# Shaping a minibinder against ribosomal protein bL9

The starting design is a helical minibinder of 93 residues with no well-defined placement on its target, the large ribosomal subunit protein bL9 from Candidatus Nomurabacteria (possibly one domain of it). Nothing here has been assayed: all structures and effects on binding are a model's predictions.

Target sequence: MRIILTTDIPKVGNRYDLKEFKDGYANVLIARGLALLATPQAIANLQAKKAQIEKKREEDMKVFDSIISTIDNRKVEIKVKANEKGHLFKSVSPRDVAQAIKEVSGVDIDEGSIVMDHIKEVGTHIVEIKKGNKKGKCEVLVVKA

Starting sequence: SNPLDELYDLLMELNDRYGEEAFRILDEMAEYVEEVEDESARAQFMDLLNQLREKHRELQNSSDEEERERIKNEIDMIQAQFPDVLIDQLLAQ

Predicted structure:
């Protein structure tokens, strides 16, 4: 029996995989809502869904590339309160950097994509930005307000 | 290796296998079942394996074509119970 997985199952396969199993096993997966029978219509719908997912992935990567292009070779400024020695009253977090990138690029970036230690001093700090296999760098300029 | 992953592979290999090859696969499955940490799952797997061994012996000793087909259907019914326990264990990982 040919079936399409509707969820990831460890060892067995991933969501949207077309698999063939003996009827007993396939029926267990279908009864649990973990798979659908692979009718010709279901296969056609699967192909359309995969194309939609790939198109969405391509769009997301283009957005990421545009963010990197916008911040490339420029400093993203964050104005903060600091003492006379340049030590911050409150450290700069990935969330603060994500907001600053949004203000510069006009595009939301997930704070989980920003790889950094918390910044405790004024000056230029380089942070890494990741999405999937892509990496970029952002120069964060922390200045006394 | 994870014993549940090995049990999955062997369960797929057992499909429509009979005679000495089936007994070899069932014996190998029993070895991995002993490594399953969940006591309830281990007991259920072993019970299903014992039922499968008995039916495979019955098939091996049968020469009547109608009886052989009936025994193969019984094997399929018992083997279909294995995934209920196995899928729960795989999802719990």
């Amino acid at each position: 029996m040919r079936i399409i997985l509707t969820t990831d199952i460890p060892k067995v396969g991933n969501r949207y995989d077309l698999k063939e199993f003996k009827d007993g096993y396939a029926n267990v997966l279908i009864a649990r809502g973990l798979a659908l029978l692979a009718t010709p219509q279901a296969i056609a719908n699967l192909q359309a869904k995969k194309a939609q997912i790939e198109k969405k992935r391509e769009e997301d990567m283009k957005v990421f590339d545009s963010i990197i292009s916008t911040i490339d070779n420029r400093k993203v400024e964050i104005k903060v309160k600091a003492n006379e020695k340049g030590h911050l009253f409150k450290s700069v977090s990935p969330r603060d950097v994500a907001q600053a990138i949004k203000e510069v690029s006009g595009v939301d970036i997930d704070e989980g994509s920003i790889v950094m230690d918390h910044i405790k001093e004024v000056g230029t700090h380089i942070v890494e930005i990741k999405k999937g296999n892509k990496k970029g760098k952002c120069e964060v300029l922390v200045v006394k307000a | 290796s994870n014993p549940l992953d090995e049990l999955y592979d062997l369960l797929m290999e057992l499909n429509d296998r009979y005679g000495e090859e089936a007994f070899r696969i069932l014996d190998e499955m029993a070895e991995y079942v002993e490594e399953v940490e969940d006591e309830s799952a281990r007991a259920q797997f072993m019970d299903l394996l014992n039922q499968l061994r008995e039916k495979h012996r019955e098939l091996q000793n049968s020469s009547d074509e109608e009886e052989r087909e009936r025994i193969k259907n019984e094997i399929d019914m018992i083997q279909a119970q294995f995934p209920d326990v196995l899928i729960d264990q795989l999802l719990a990982q």

Substitutions are always in the binder. Each design is built from, and compared with, the best one so far, called the reference.

## Helix 4 and the loops

The first design changes N to M at position 15, in a loop, along with A to G at position 80 and D to E at position 88, both in helix 4. Predicted binding is weaker. Neither version docks clearly enough for contacts to explain this, though glycine may destabilize the helix.

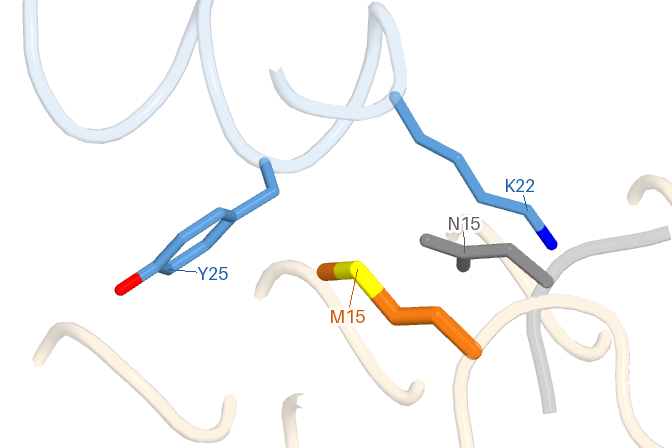
N to M at position 15 near target K22 and Y25, with the old side chain gray, the new one orange and the target blue. In every panel, a dashed line is a polar contact in that particular model; a bond that most other predictions lack is treated as absent in the text.

The next design changes P to T at position 83 and L to Y at position 90, both in helix 4. Predicted binding is essentially unchanged, and the start remains the reference. Replacing proline often helps a helix, but the placement is still uncertain.

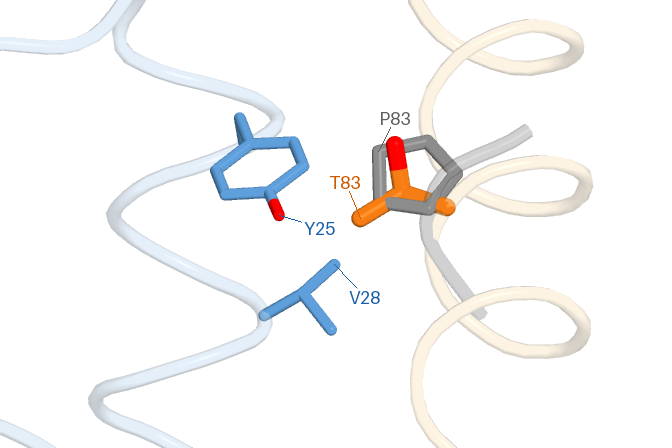
P to T at position 83, with target Y25 and V28.

Another pairs D to E at position 88 with Q to Y at position 93, the chain's end. It is a poorer predicted binder, again with no reliable contacts to say why.

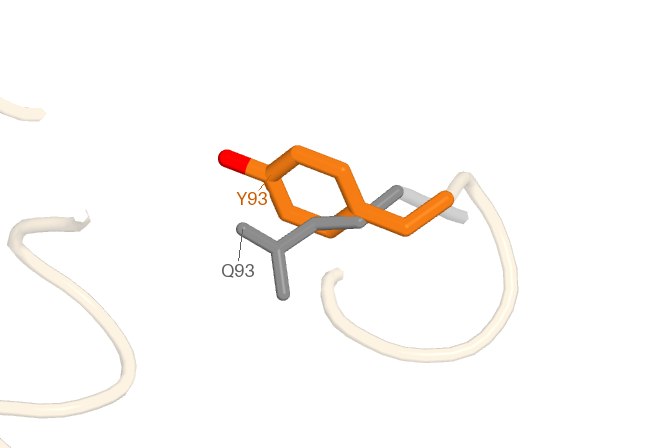
Q to Y at position 93, with the old binder overlaid on the new pose and no target residue nearby.

Within helix 4, D to A at position 84 comes with I to W at position 87. Predicted binding is stronger, and this design becomes the reference. It takes a definite pose, with W87 against target V12, F21, V28 and L29, and the backbone of A84 hydrogen bonded to target R32. The large indole plausibly anchors the helix on this hydrophobic patch, while alanine may allow a close approach. Their contributions cannot be separated.

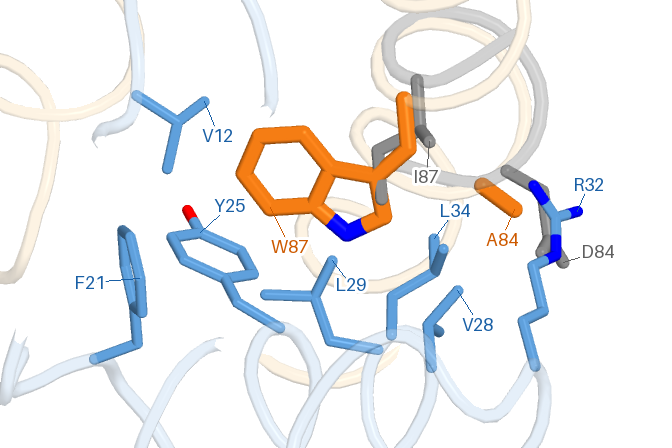
I to W at position 87 and D to A at position 84, with target V12, F21, V28, L29 and R32.

## Along the face of helix 4

Binder A80 rests on target G24, and binder L91 on target I9 and L34. Changing A to F at position 80 and L to I at position 91 gives a poorer predicted binder. F80 reaches target K22, G24 and Y25, and I91 keeps leucine's partners, but A84 loses its hydrogen bond and W87 leaves target F21. The helix may shift, so that contacts gained in one place cost others.

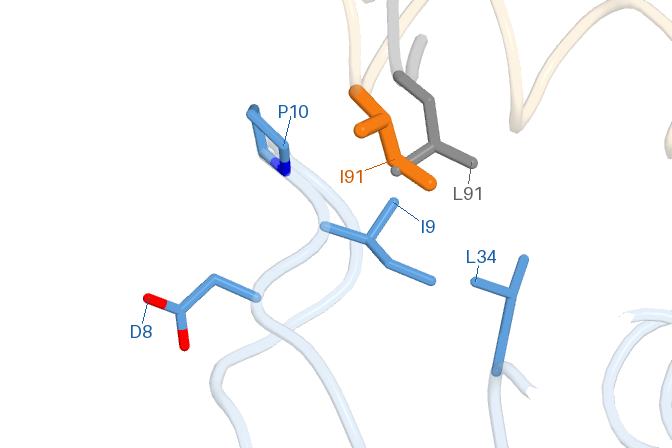
L to I at position 91, with target D8, I9, P10 and L34.

Next come A to Y at position 84, whose backbone bonds to target R32, and L to M at position 91, beside target I9 and L34. Predicted binding is far weaker, and the pose becomes uncertain. Tyrosine may crowd the interface, or flexible methionine may fit less well than leucine.

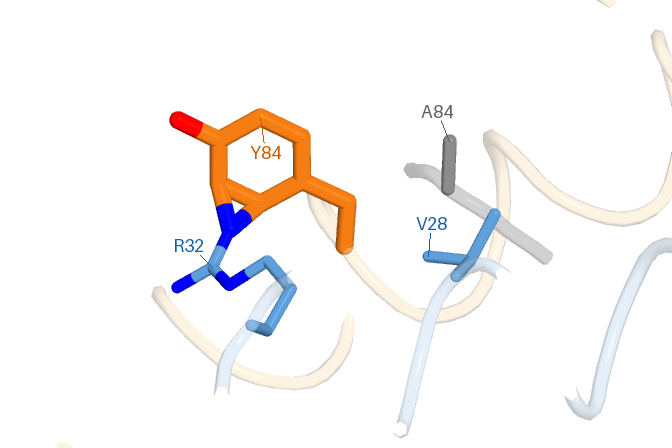
A to Y at position 84, with target V28 and R32.

Binder D16 and D88 form salt bridges with target K22 and R32 respectively, while L90 only grazes the target loop from I9 to V12. This design changes D to S at position 16, D to E at position 88 and L to I at position 90. It is a much poorer predicted binder, with no settled placement. Removing one charge and moving another could disrupt both bridges, although no substitution is tested alone.

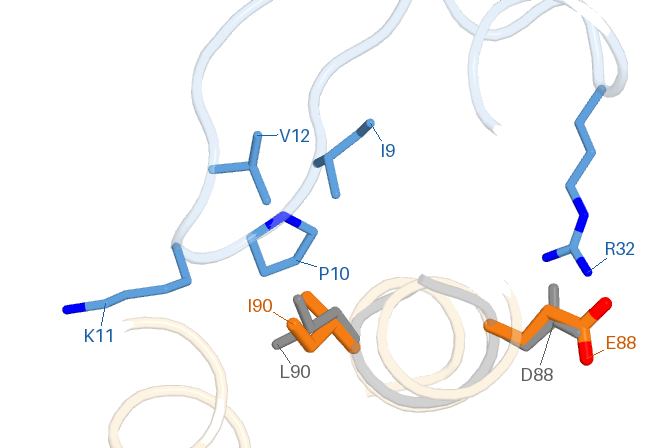
L to I at position 90 and D to E at position 88, overlaid on the reference pose with target I9 through V12 and R32.

A lone substitution, L to Y at position 91, alters the side chain lying against target I9 and L34. Predicted binding is much weaker, and the docking is no longer clear. A longer, rigid ring with a polar tip probably fits this aliphatic spot badly.

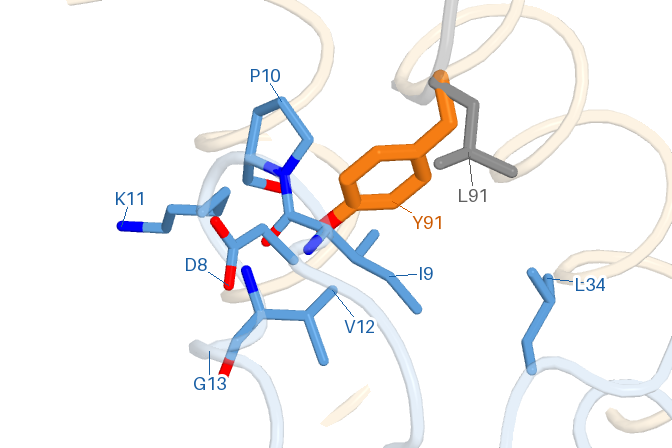
L to Y at position 91, overlaid on the reference pose with target D8 through G13 and L34.

D to W at position 88 replaces the acid paired with target R32. The result is a far poorer predicted binder without a definite pose. Tryptophan can stack on arginine, but here that apparently cannot make up for the lost charge pair or the added bulk.

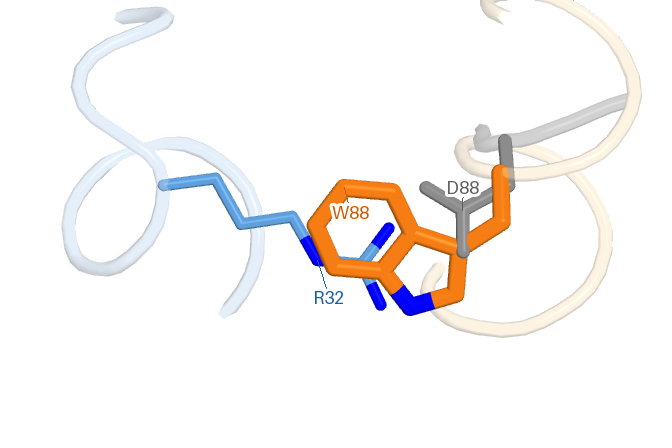
D to W at position 88, overlaid on the reference pose with target R32.

## The polar rim and the helix 4 contacts

On helix 1, binder D9 forms a salt bridge with target K11. With D to E at position 9, predicted binding is far weaker and the placement becomes unreliable. The charge is preserved, so the extra methylene may spoil the bridge's geometry, though the contacts hardly explain so large an effect.

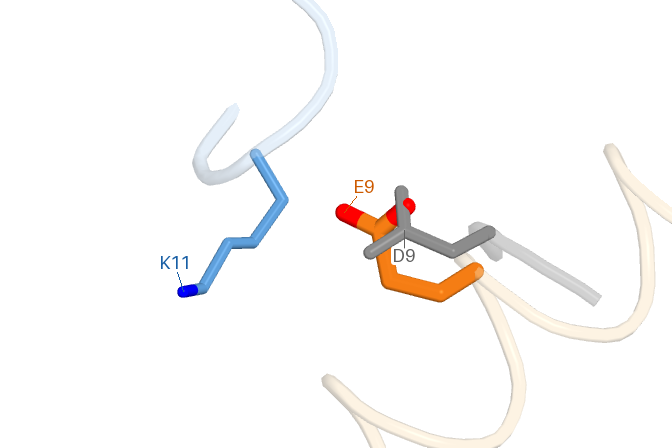
D to E at position 9, with target K11.

Binder Q79 hydrogen bonds to target Y25, while A84 and D88 both engage target R32. The design combines Q to W at position 79, A to Q at position 84 and D to H at position 88. It is a much poorer predicted binder and finds no clear pose. Losing the acid at 88 is a plausible cause, as with tryptophan there, but the other substitutions also add bulk.

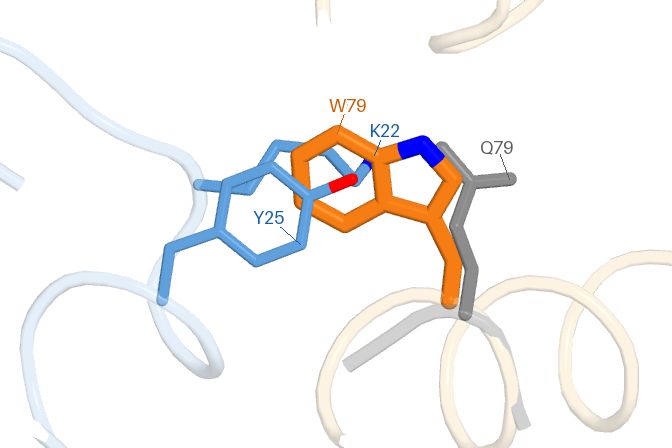
Q to W at position 79, overlaid on the reference pose with target K22 and Y25.

L to K at position 91 again changes the partner of target I9 and L34. Predicted binding becomes far weaker, with the pose unresolved. These nonpolar side chains probably offer lysine's charge nothing in exchange for the water it would shed.

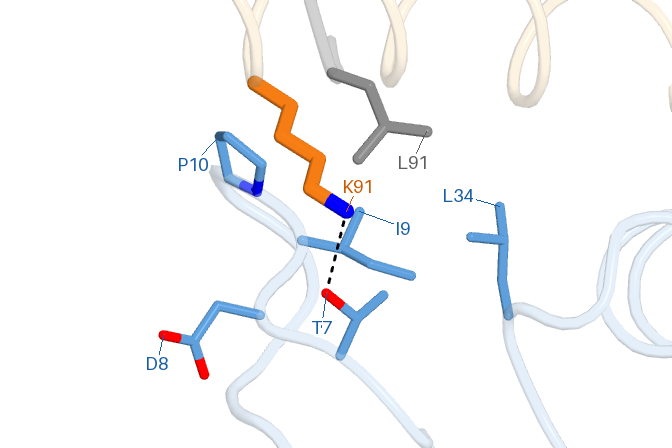
L to K at position 91, with target T7 through P10 and L34.

Where the binder lies on target G24, the substitution is A to N at position 80. This makes a far poorer predicted binder that lacks a defined placement. Size alone is an unlikely reason, since the design with phenylalanine here keeps its pose. Burying a polar amide, or asparagine's low helix propensity, may matter more.

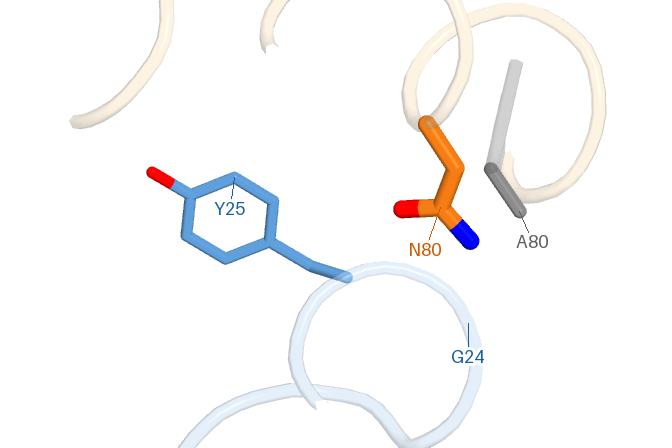
A to N at position 80, with target G24 and Y25.

D to N at position 16 alters the salt bridge partner of target K22, and L to V at position 91 the neighbor of target I9 and L34. Together they give much weaker predicted binding and an uncertain pose. The amide lacks a charge and valine has less reach, so either could be responsible.

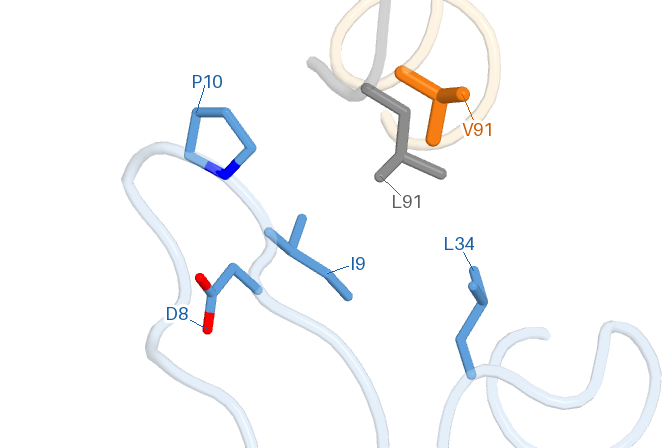
L to V at position 91, overlaid on the reference pose with target D8, I9, P10 and L34.

## Around target Y25 and L29

Binder P83 sits against target Y25. Changing P to F at position 83 gives a better predicted binder, which becomes the reference and retains A84 and W87. F83 covers target Y25, V28 and L29. Nearby, A84 now touches target V28 and W87 reaches target I9, while A84's hydrogen bond disappears and binder Y8 and W87 both part from target F21. Broader hydrophobic packing, perhaps with a more regular helix, seems to outweigh these losses. The earlier design with threonine here shows no gain, which hints that the ring matters, although its background differs.

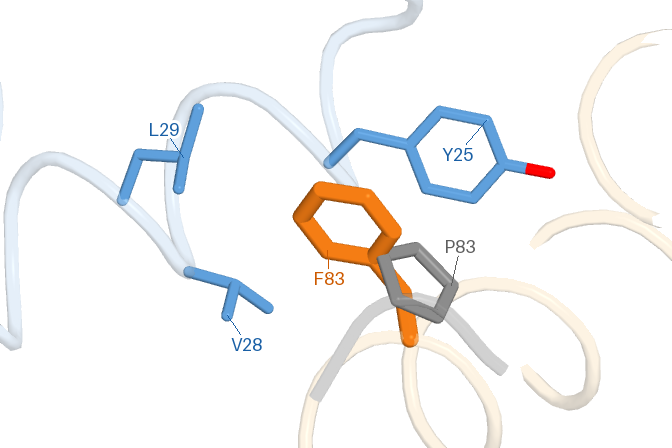
P to F at position 83, with target Y25, V28 and L29.

Binder N15 lies against target K22 and Y25 and hydrogen bonds to the latter. After N to Y at position 15, predicted binding is far weaker. Y15 touches the same residues, but its hydrogen bond goes to the backbone of target K22, and binder L11 loses contact with target Y25. The larger side chain probably disturbs the fit around that target ring.

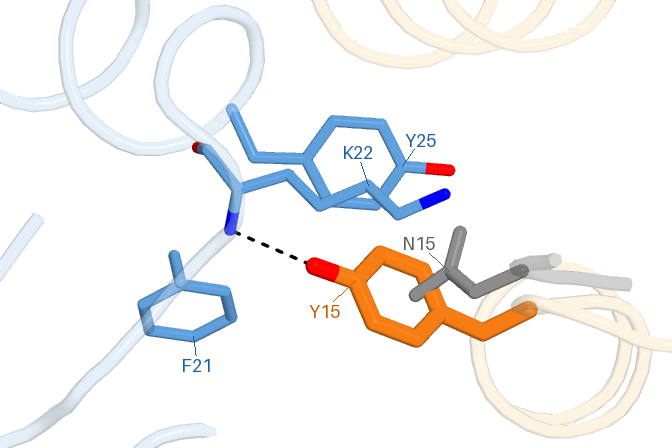
N to Y at position 15, with target F21, K22 and Y25.

E to Q at position 74 neutralizes a helix 4 residue with no persistent target contact. Predicted binding stays about the same, and the reference is kept. Q74 has no regular partner either, which likely explains the indifference.

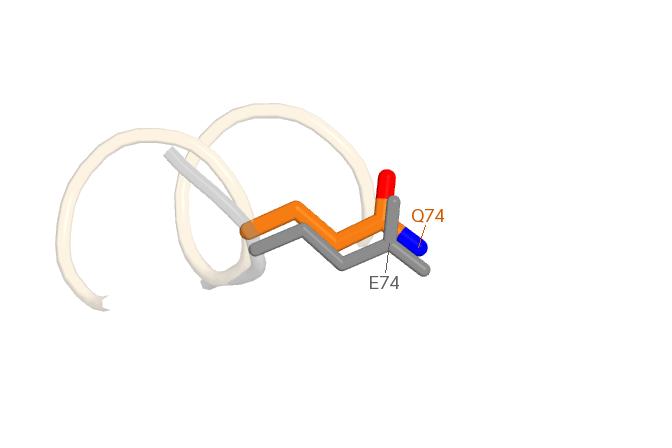
E to Q at position 74, with no target residue close enough to show.

Binder E54, in helix 3, has no lasting target contact, Q79 touches and hydrogen bonds to target Y25, and W87 meets target I9, V12 and L29. The design changes E to A at position 54, Q to M at position 79 and W to I at position 87. Predicted binding is stronger, and all three substitutions are kept.

A54 still does not engage the target, M79 packs against target Y25 without the hydrogen bond, and I87 retains only target L29. Binder L90 and L91 gain packing on target K11 and I9 respectively. With F83 occupying the patch, a smaller residue at 87 may let the helix end settle closer, though no single substitution can be credited. Position 87 is back to its starting residue, which suggests that a side chain's value depends on its neighbors.

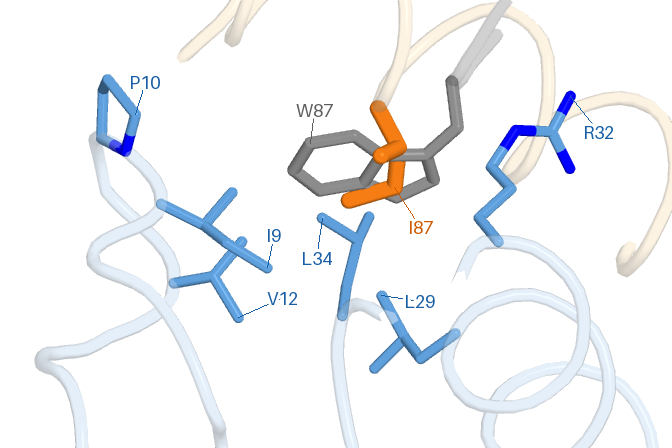
W to I at position 87, with target I9, P10, V12, L29, R32 and L34.

## The whole interface

This last design is the best overall and a far better predicted binder than the start, with a confidently modelled interface. Its net differences are A54, M79, F83 and A84.

Final sequence: SNPLDELYDLLMELNDRYGEEAFRILDEMAEYVEEVEDESARAQFMDLLNQLRAKHRELQNSSDEEERERIKNEIDMIMAQFFAVLIDQLLAQ

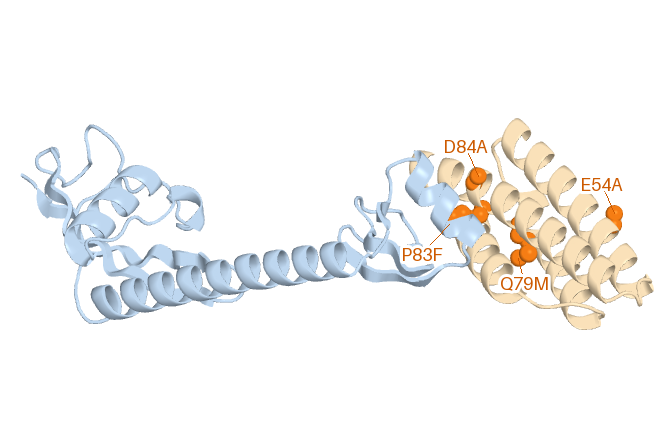
The final complex, with the target pale blue, the binder pale orange and side chains that differ from the start as orange spheres.

The predictions favor a hydrophobic face on helix 4, centered on an aromatic residue at binder position 83, which in the final design meets target F21, Y25, V28 and L29. Small alanines at 80 and 84 fit against target G24 and V28, a nonpolar residue at 87 covers target L29, and leucine at 91 suits target I9 and L34. Binder L11, M12 and M79 surround target Y25, with N15 supplying a hydrogen bond.

At the rim, they favor aspartates facing the target's basic residues: binder D9 with target K11, D16 and D76 with target K22, and D88 with target R32. Binder D5, Y8 and L90 add packing on target K11. Several of these contacts are never varied alone, so their individual worth is uncertain.

The predictions argue against lengthening the acid at 9, or placing tryptophan at 88, tyrosine at 15, asparagine at 80, or tyrosine or lysine at 91. Less directly, from combined substitutions, they also disfavor bulk at 84 and loss of the charge at 16.